# Supplementary Note: Sequential Replacements in a Nanobody Directed at HspR

The target was the heat shock protein HspR from Chloroflexota, possibly one domain of it: MEFQNDDEPIYVISVAARLVEMHPQTLRYYERAGLLKPNRSSGKIRLYSRREIEQLRKIARLTEVGVNLAGVEVIIDLTQRIEQMKQREQELVTEIERLKQALAHKNNRPL

The starting nanobody, numbered sequentially along the chain, was: QVQLQESGGGLVQAGGSLRLSCAASGSTFNIDYMGWYRQAPGKEREQVAGILGPDTTDYADSVKGRFTISRDNDTVYLQMNSLKPEDTAVYYCAASPPRRLRDIFEPDYWGQGTQVTVSS

The two are predicted to dock like this:
Amino acid sequence: MEFQNDDEPIYVISVAARLVEMHPQTLRYYERAGLLKPNRSSGKIRLYSRREIEQLRKIARLTEVGVNLAGVEVIIDLTQRIEQMKQREQELVTEIERLKQALAHKNNRPL
Amino acid sequence: QVQLQESGGGLVQAGGSLRLSCAASGSTFNIDYMGWYRQAPGKEREQVAGILGPDTTDYADSVKGRFTISRDNDTVYLQMNSLKPEDTAVYYCAASPPRRLRDIFEPDYWGQGTQVTVSS
């Protein structure tokens, strides 16, 4: 059985707000502004996931040092792009090593 | 170092419309949040509408569908339609920089207010 991941909705807004030390209204604004991923909850009560809590903490850290929300959006997008590039780089390195081993095996093959 | 100046208040008949304006001046580069608040005699001040960034809006339930907040750079507007006598209040403009967004109900900057009076 696959365990729940960081995207599982867990926290009601009052708990989420306390965990990130923000007013609940600020969380609502960030969600409406698109700074949080869409939540596919039942639509009855908005629940926040652990990943959304982590995102809110990142936003708070940037705004605390004076980065405006336009800058926050760019920084978050760029960090996501960097992570994707790192993952792709690792995949290519792994594939290169696999192909090198396959080529070495082929060249050493008797007859 | 931000100054806010409201305008557009006045007397209007019930069912009428008014448009409030609030111009921000000074060090406005980092103003992310602007909002409208109102205070009627004997009541606590309440948020009417807010706008985060250029177009992320929210409204008090009592004004949804009647009021529209909008923003053009450092000026915020409140279009008030279908006005009711209970909308009578002093309306205040407020603004916050990024570091204050944790508590959006405690804005750093406030205007002096403009009176809106709706007669029946």

Every structure and every outcome described here was computed by a model; none was measured in an experiment.

## D32F

The first design replaced D32, in CDR1 of the starting nanobody, with phenylalanine. It was predicted to impair binding strongly. In the reference, here the starting nanobody, D32 packed against the target's N68 and L69, and its side chain hydrogen-bonded to the backbone of L69. The model could not place the variant reliably, so no new contacts can be described. Phenylalanine cannot make that side-chain hydrogen bond, which probably contributed. The reference stayed unchanged.

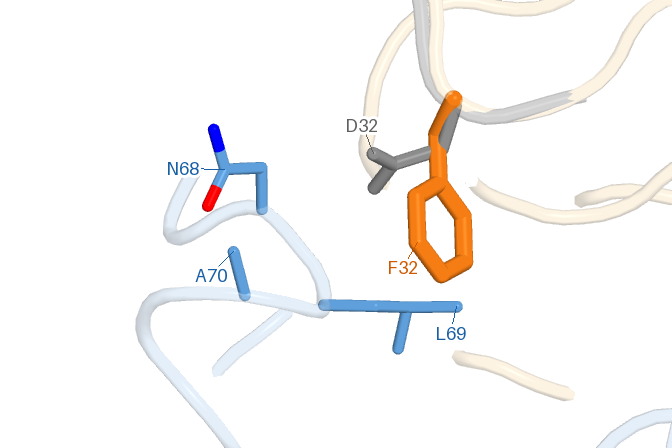
Close-up of D32F near the target's N68, L69 and A70, with the old side chain in gray, the new one in orange and target residues in blue. In every panel, a dashed line is a polar contact in that particular model; the discussion ignores those that don't recur across predictions.

## N30R/L52T

This design paired N30R in CDR1 with L52T in CDR2, and the pair was predicted to be strongly deleterious. N30 sat at the edge of the interface, making only slight contact with the target's G66 and N68. L52 was more deeply engaged, against Y29, Y30 and L69. Neither new residue had a dependable modelled position. Threonine is smaller and more polar than leucine, so lost hydrophobic contact is a plausible reason, but the pair does not show which replacement did the harm. Neither was kept.

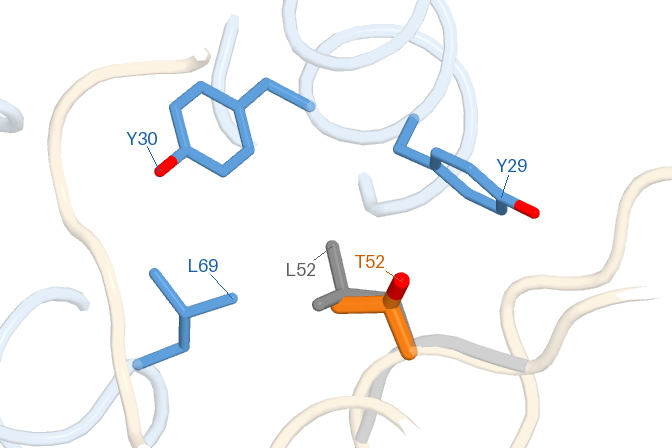
Close-up of L52T, laid onto the earlier pose, near the target's Y29, Y30 and L69.

## L101F

Replacing L101, in CDR3, with phenylalanine was predicted to weaken binding plainly. The leucine side chain rested against the target's L69, while the residue's backbone hydrogen-bonded to T26. The interface of the variant was not confidently resolved. Both side chains are hydrophobic, so the inference is one of shape: the larger, flat ring may have fitted less well beside L69. The starting nanobody remained the reference.

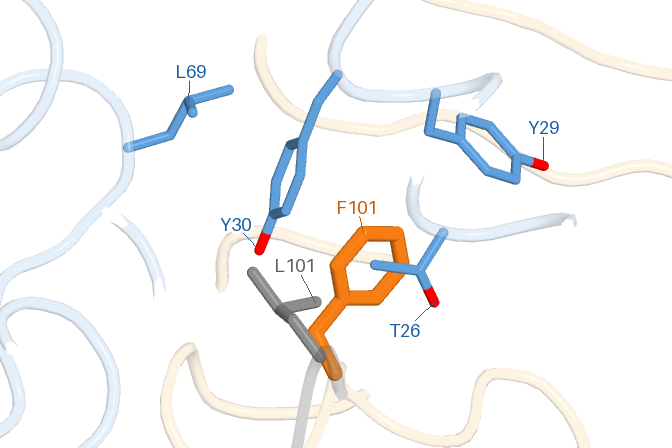
Close-up of L101F near the target's T26, Y29, Y30 and L69.

## L52R

Here L52 in CDR2 was replaced alone, by arginine. Binding was predicted to be strongly impaired. The leucine had filled a hydrophobic and aromatic area formed by the target's Y29, Y30 and L69, and no trustworthy set of contacts emerged for the arginine. A likely reason is that a charged side chain is poorly matched to surroundings that offered leucine greasy contact. The replacement was dropped.

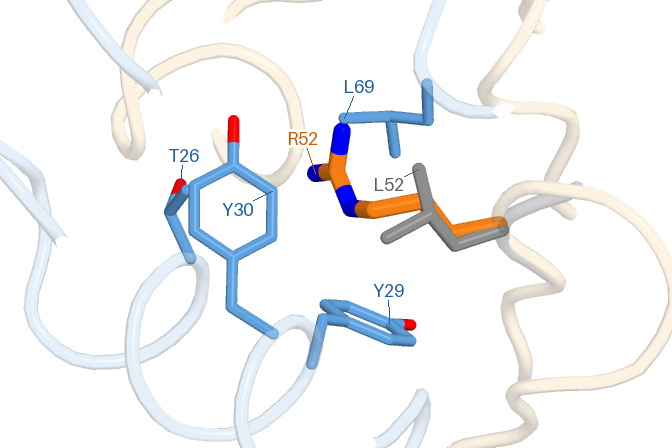
Close-up of L52R, laid onto the earlier pose, near the target's T26, Y29, Y30 and L69.

## L52F/T57I

Two CDR2 positions changed together, L52 to phenylalanine and T57 to isoleucine, and the model predicted a large loss of binding. In the reference, L52 packed against the target's Y29, Y30 and L69, while T57 hydrogen-bonded to R32 through its backbone. The new arrangement could not be modelled with confidence. Phenylalanine is hydrophobic but bulkier than leucine, so a poorer fit is possible; the share owed to T57I cannot be separated. The reference was retained.

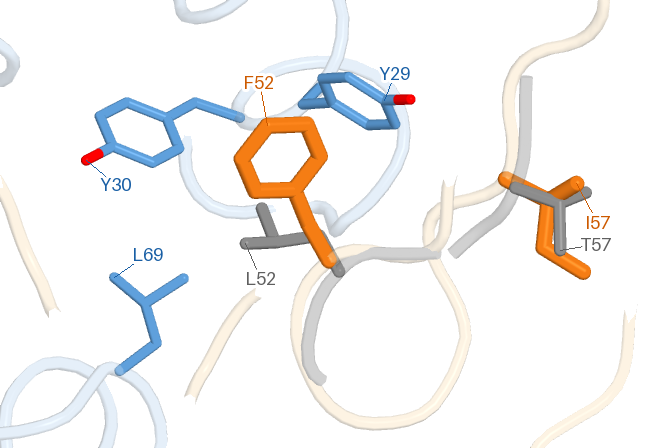
Close-up of L52F/T57I, laid onto the earlier pose, near the target's Y29, Y30 and L69.

## I104E

I104, in CDR3, became glutamate, a replacement predicted to be strongly deleterious. The isoleucine had lain against the target's Q25 and Y29. With glutamate, the model gave no reliable view of what this position touched. Exchanging a hydrophobic side chain for a negatively charged one probably cost favorable contact with the Y29 ring. The design was not carried forward.

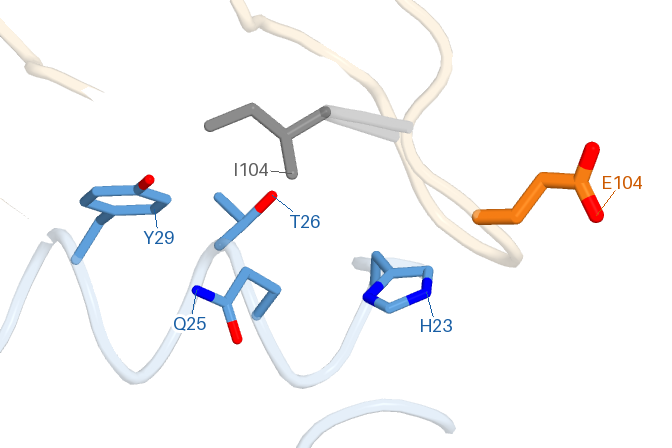
Close-up of I104E, laid onto the earlier pose, near the target's H23, Q25, T26 and Y29.

## L101R

L101 in CDR3 was next replaced by arginine, and binding was predicted to be impaired, though less severely than with I104E. The original leucine packed against the target's L69 and hydrogen-bonded to T26 through its backbone. The variant's contacts were too uncertain to read. Arginine is long and charged, and so probably a poor substitute for leucine against L69, even with the acidic E64 in the wider neighborhood. The reference did not change.

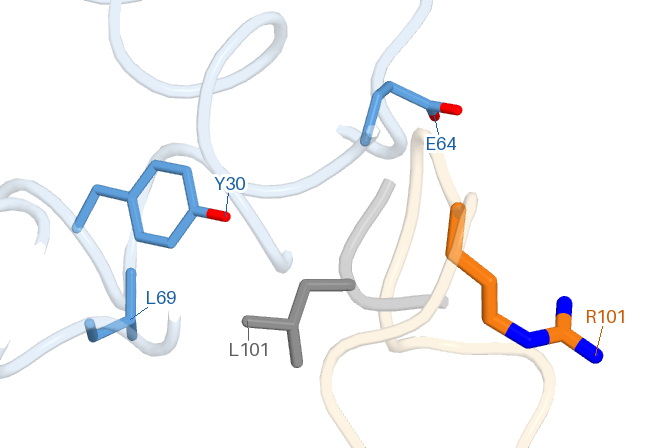
Close-up of L101R, laid onto the earlier pose, near the target's Y30, E64 and L69.

## T56D

In this design T56, in CDR2, gave way to aspartate. The prediction was a strong weakening of binding. T56 had packed against the target's R32 and A33. Aspartate might have been expected to attract the positively charged R32, yet the model settled on no dependable placement for it. The contacts therefore do not explain the result. Threonine was kept.

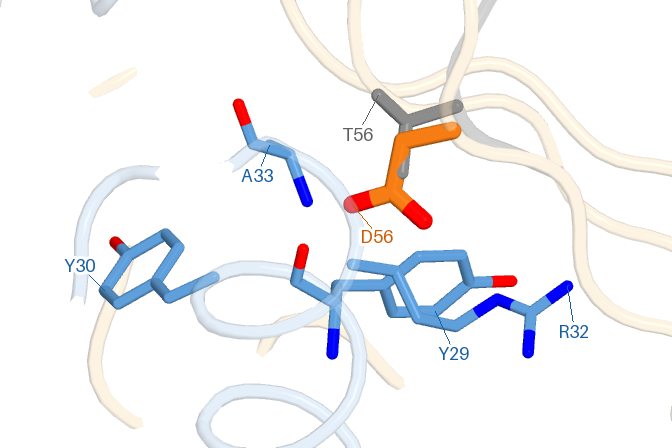
Close-up of T56D, laid onto the earlier pose, near the target's Y29, Y30, R32 and A33.

## R99P/L101M

Two CDR3 residues were replaced together, R99 by proline and L101 by methionine. The combination was predicted to impair binding plainly. In the reference, R99 and the target's T63 were joined by a hydrogen bond between their backbones; L101 packed against L69 and hydrogen-bonded to T26 through its own backbone. Neither new residue was positioned with certainty. Proline lacks a backbone N–H and is conformationally restricted, so it may have disturbed the loop, but L101M could also have contributed. Both were set aside.

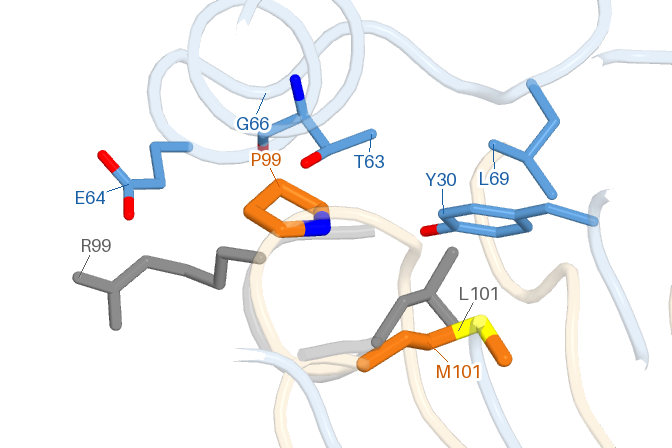
Close-up of R99P/L101M near the target's Y30, T63, E64, G66 and L69.

## R102N

Asparagine replaced R102 in CDR3, and was predicted to weaken binding strongly. R102 was the most connected residue of the interface. Its side chain formed a salt bridge with the target's E64 and hydrogen bonds to the backbones of V20 and E21, while its backbone hydrogen-bonded to H23 and T26. No confident set of contacts replaced these. Asparagine is shorter and uncharged, so it cannot form the salt bridge, the likeliest reason for the loss. Arginine stayed in the reference.

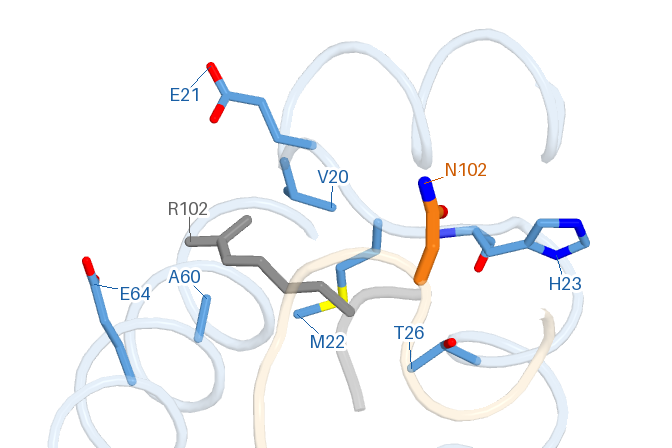
Close-up of R102N near the target's V20, E21, M22, H23, T26, A60 and E64.

## G50W

G50, at the start of CDR2, was replaced by tryptophan. The model predicted a severe loss of binding. Glycine had made only marginal contact with the target's Y29, and the tryptophan variant had no well-defined interface. Tryptophan is the largest side chain and glycine has none, so crowding is a reasonable inference. The reference kept its glycine.

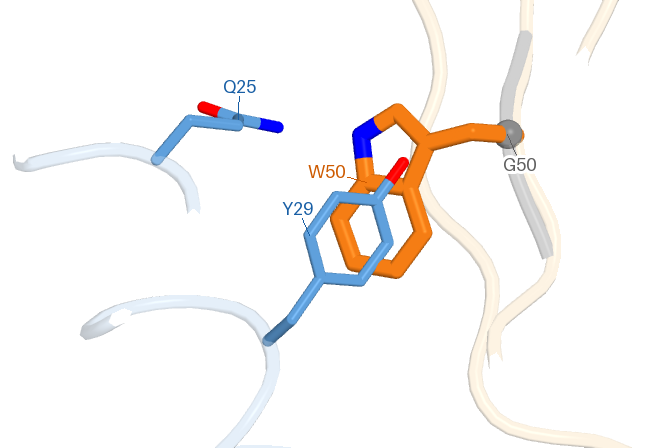
Close-up of G50W, laid onto the earlier pose, near the target's Q25 and Y29.

## D32G/G50R

This design joined D32G in CDR1 to G50R in CDR2, and was predicted to be strongly deleterious. D32 had packed against the target's N68 and L69, with a side-chain hydrogen bond to the backbone of L69; G50 only grazed Y29. The model left both new residues without a firm position. Glycine has no side chain with which to replace the aspartate's hydrogen bond, but G50R may have been equally harmful. Neither replacement was adopted.

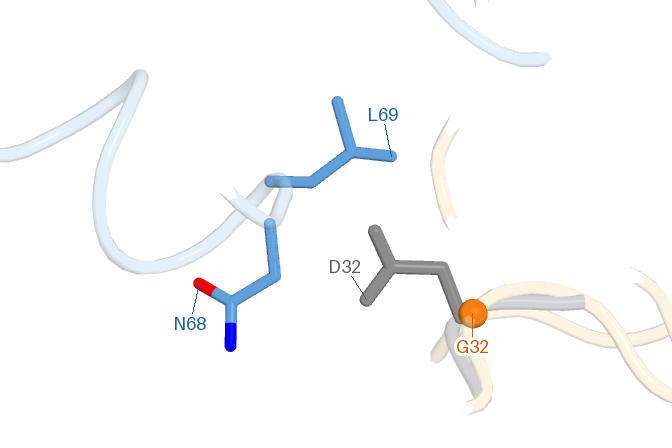
Close-up of D32G, laid onto the earlier pose, near the target's N68 and L69.

## P98G

P98, in CDR3, was changed to glycine, and predicted binding fell sharply. The proline had packed against a stretch of the target comprising T63, G66, V67 and N68. What glycine did there could not be determined from the model. It has no side chain to cover that surface and makes the backbone more flexible, either of which could account for the loss. Proline was retained.

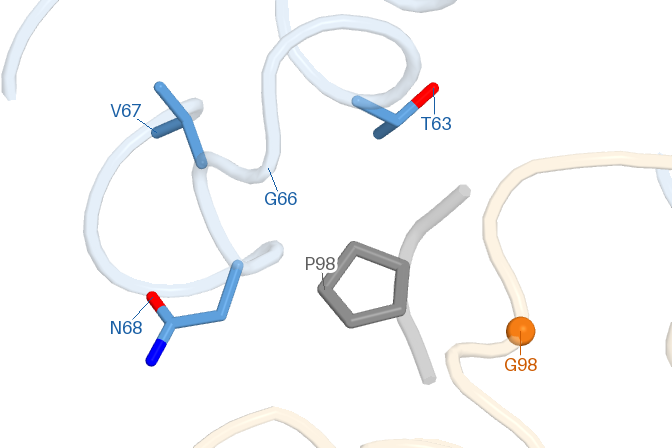
Close-up of P98G, laid onto the earlier pose, near the target's T63, G66, V67 and N68.

## G50S

Serine, a much smaller residue than tryptophan, was placed at position 50 in CDR2. It too was predicted to impair binding strongly. The glycine's only target contact was a slight one with Y29, and the serine could not be located dependably. So little contact at the outset does not explain so large an effect, although the position may tolerate no side chain at all. The reference was still the starting nanobody.

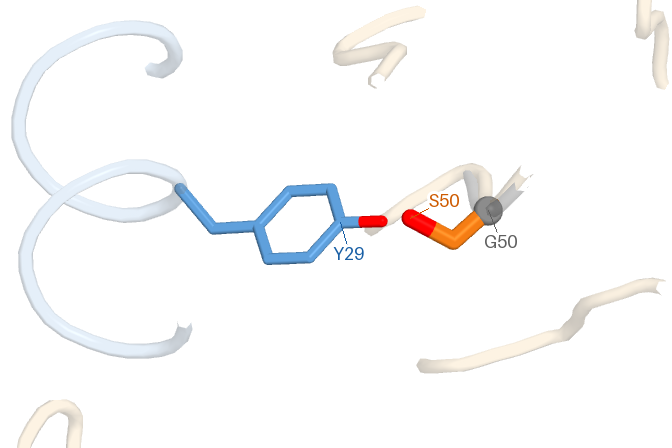
Close-up of G50S, laid onto the earlier pose, near the target's Y29.

## D32E/Y33F

Neighboring CDR1 residues changed together, D32 to glutamate and Y33 to phenylalanine. The pair was predicted to improve binding, and both replacements were carried into the reference. E32 kept the contacts of D32: packing against the target's N68 and L69, and a side-chain hydrogen bond to the backbone of L69. F33, like Y33, packed against Y29. Elsewhere, R99 gained contact with E64 and L101 with Y30. Keeping the acid and the aromatic ring probably preserved the local interactions, but the gain cannot be assigned to either replacement.

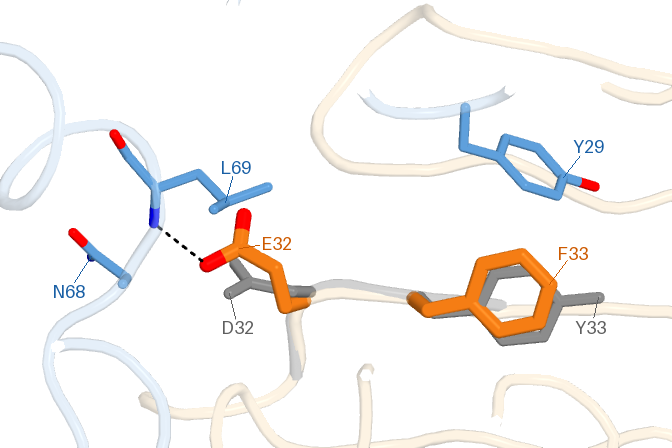
Close-up of D32E/Y33F near the target's Y29, N68 and L69.

## F105T

Against the reference carrying E32 and F33, threonine replaced F105 in CDR3. This was predicted to be beneficial, and F105T joined the reference. T105 still packed against the target's H23 and Q25. Next to it, I104 gained packing and a backbone hydrogen bond to T26, while Q47, in the framework, lost a hydrogen bond to Y29. A smaller, more polar side chain may suit H23 and Q25 better.

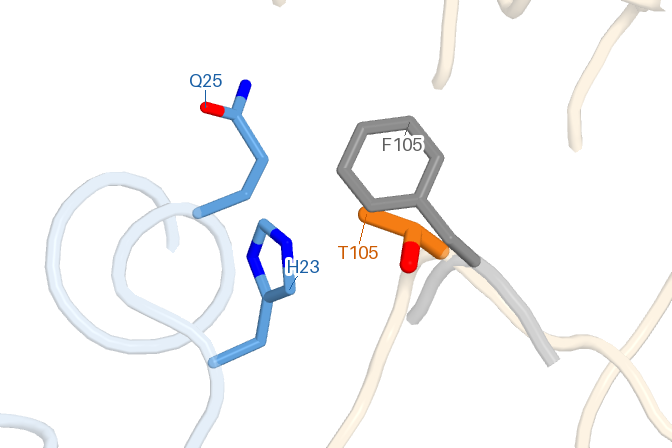
Close-up of F105T near the target's H23 and Q25.

## N30S

With E32, F33 and T105 in place, N30 in CDR1 was replaced by serine. The change was predicted to be neutral. N30 had made only faint contact with the target's N68, and S30 made no consistent contact at all. Little was there to lose, which fits the result. The replacement was not carried forward.

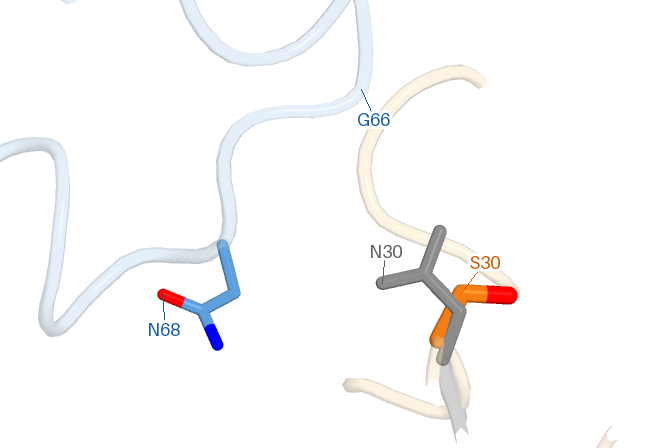
Close-up of N30S near the target's G66 and N68.

## D58A

D58, in CDR2, was replaced by alanine, with a large predicted loss of binding. In the reference, D58 hydrogen-bonded to the target's Q25, formed a salt bridge with R32 and packed against Y29. A58 still packed against Y29 and hydrogen-bonded to it through its backbone, but the links to Q25 and R32 were gone. T56 also lost its contact with A33, and I104 its contacts with T26. Removing the negative charge opposite R32 is the likeliest cause. Aspartate remained.

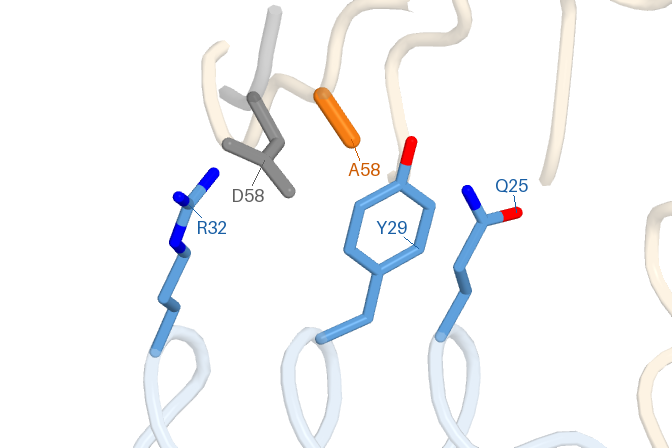
Close-up of D58A near the target's Q25, Y29 and R32.

## F33L/L52Y

The last design combined F33L in CDR1 with L52Y in CDR2, and was predicted to be strongly deleterious. F33 had packed against the target's Y29, and L52 against Y29, Y30 and L69. The model offered no reliable contacts for either new residue. Leucine lacks the aromatic ring that faced Y29, and tyrosine is bulkier and more polar than leucine; the two effects cannot be told apart. Neither was accepted.

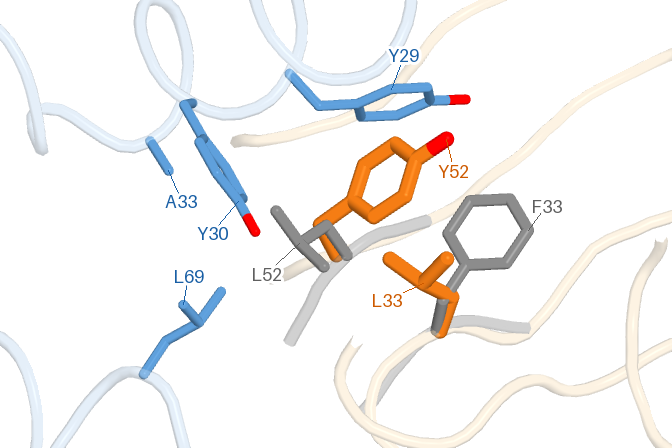
Close-up of F33L/L52Y, laid onto the earlier pose, near the target's Y29, Y30, A33 and L69.

## The Final Design

The overall best design carried D32E, Y33F and F105T, and was predicted to bind far better than the starting nanobody, with moderate confidence in its modelled interface: QVQLQESGGGLVQAGGSLRLSCAASGSTFNIEFMGWYRQAPGKEREQVAGILGPDTTDYADSVKGRFTISRDNDTVYLQMNSLKPEDTAVYYCAASPPRRLRDITEPDYWGQGTQVTVSS

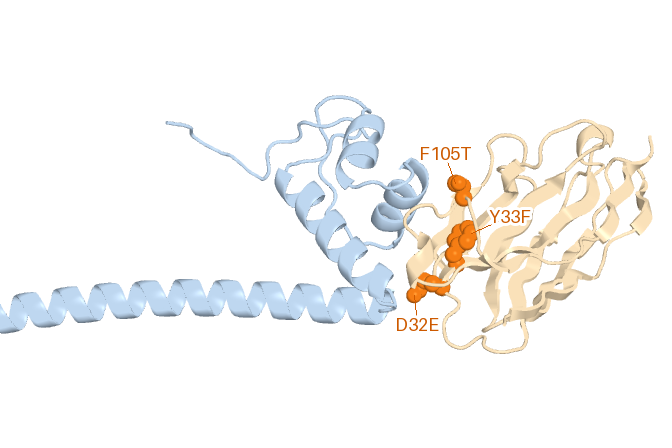
The whole final complex, with the target in pale blue, the binder in pale orange and the side chains that differ from the start as orange spheres.

## What This Target Wants from a Binder

The predictions favor a hydrophobic core flanked by well-placed charges. At position 52, leucine against the target's Y29, Y30 and L69 is best left alone: arginine failed by itself, and threonine, phenylalanine and tyrosine failed in combinations. Leucine is also favored at 101, where phenylalanine and arginine each did worse, as did methionine alongside R99P. Position 104 favors a hydrophobic residue over glutamate, and position 98 proline over glycine.

Among the charged positions, R102 should be kept for E64 and the nearby target backbone, and D58 for Q25 and R32. Position 32 appears to want an acidic side chain that can reach the backbone of L69; glutamate served in a successful pair, while phenylalanine failed. An aromatic residue at 33 suits Y29, though its replacements were tested only in pairs.

Threonine is favored at 105, beside H23 and Q25, and at 56, where aspartate failed despite the nearby R32. Glycine at 50 should be left alone, although its contacts do not say why. Position 30 tolerated serine and seems to matter little. Above all, the predictions advise against putting charge into the hydrophobic contacts or removing the charges that pair with E64 and R32.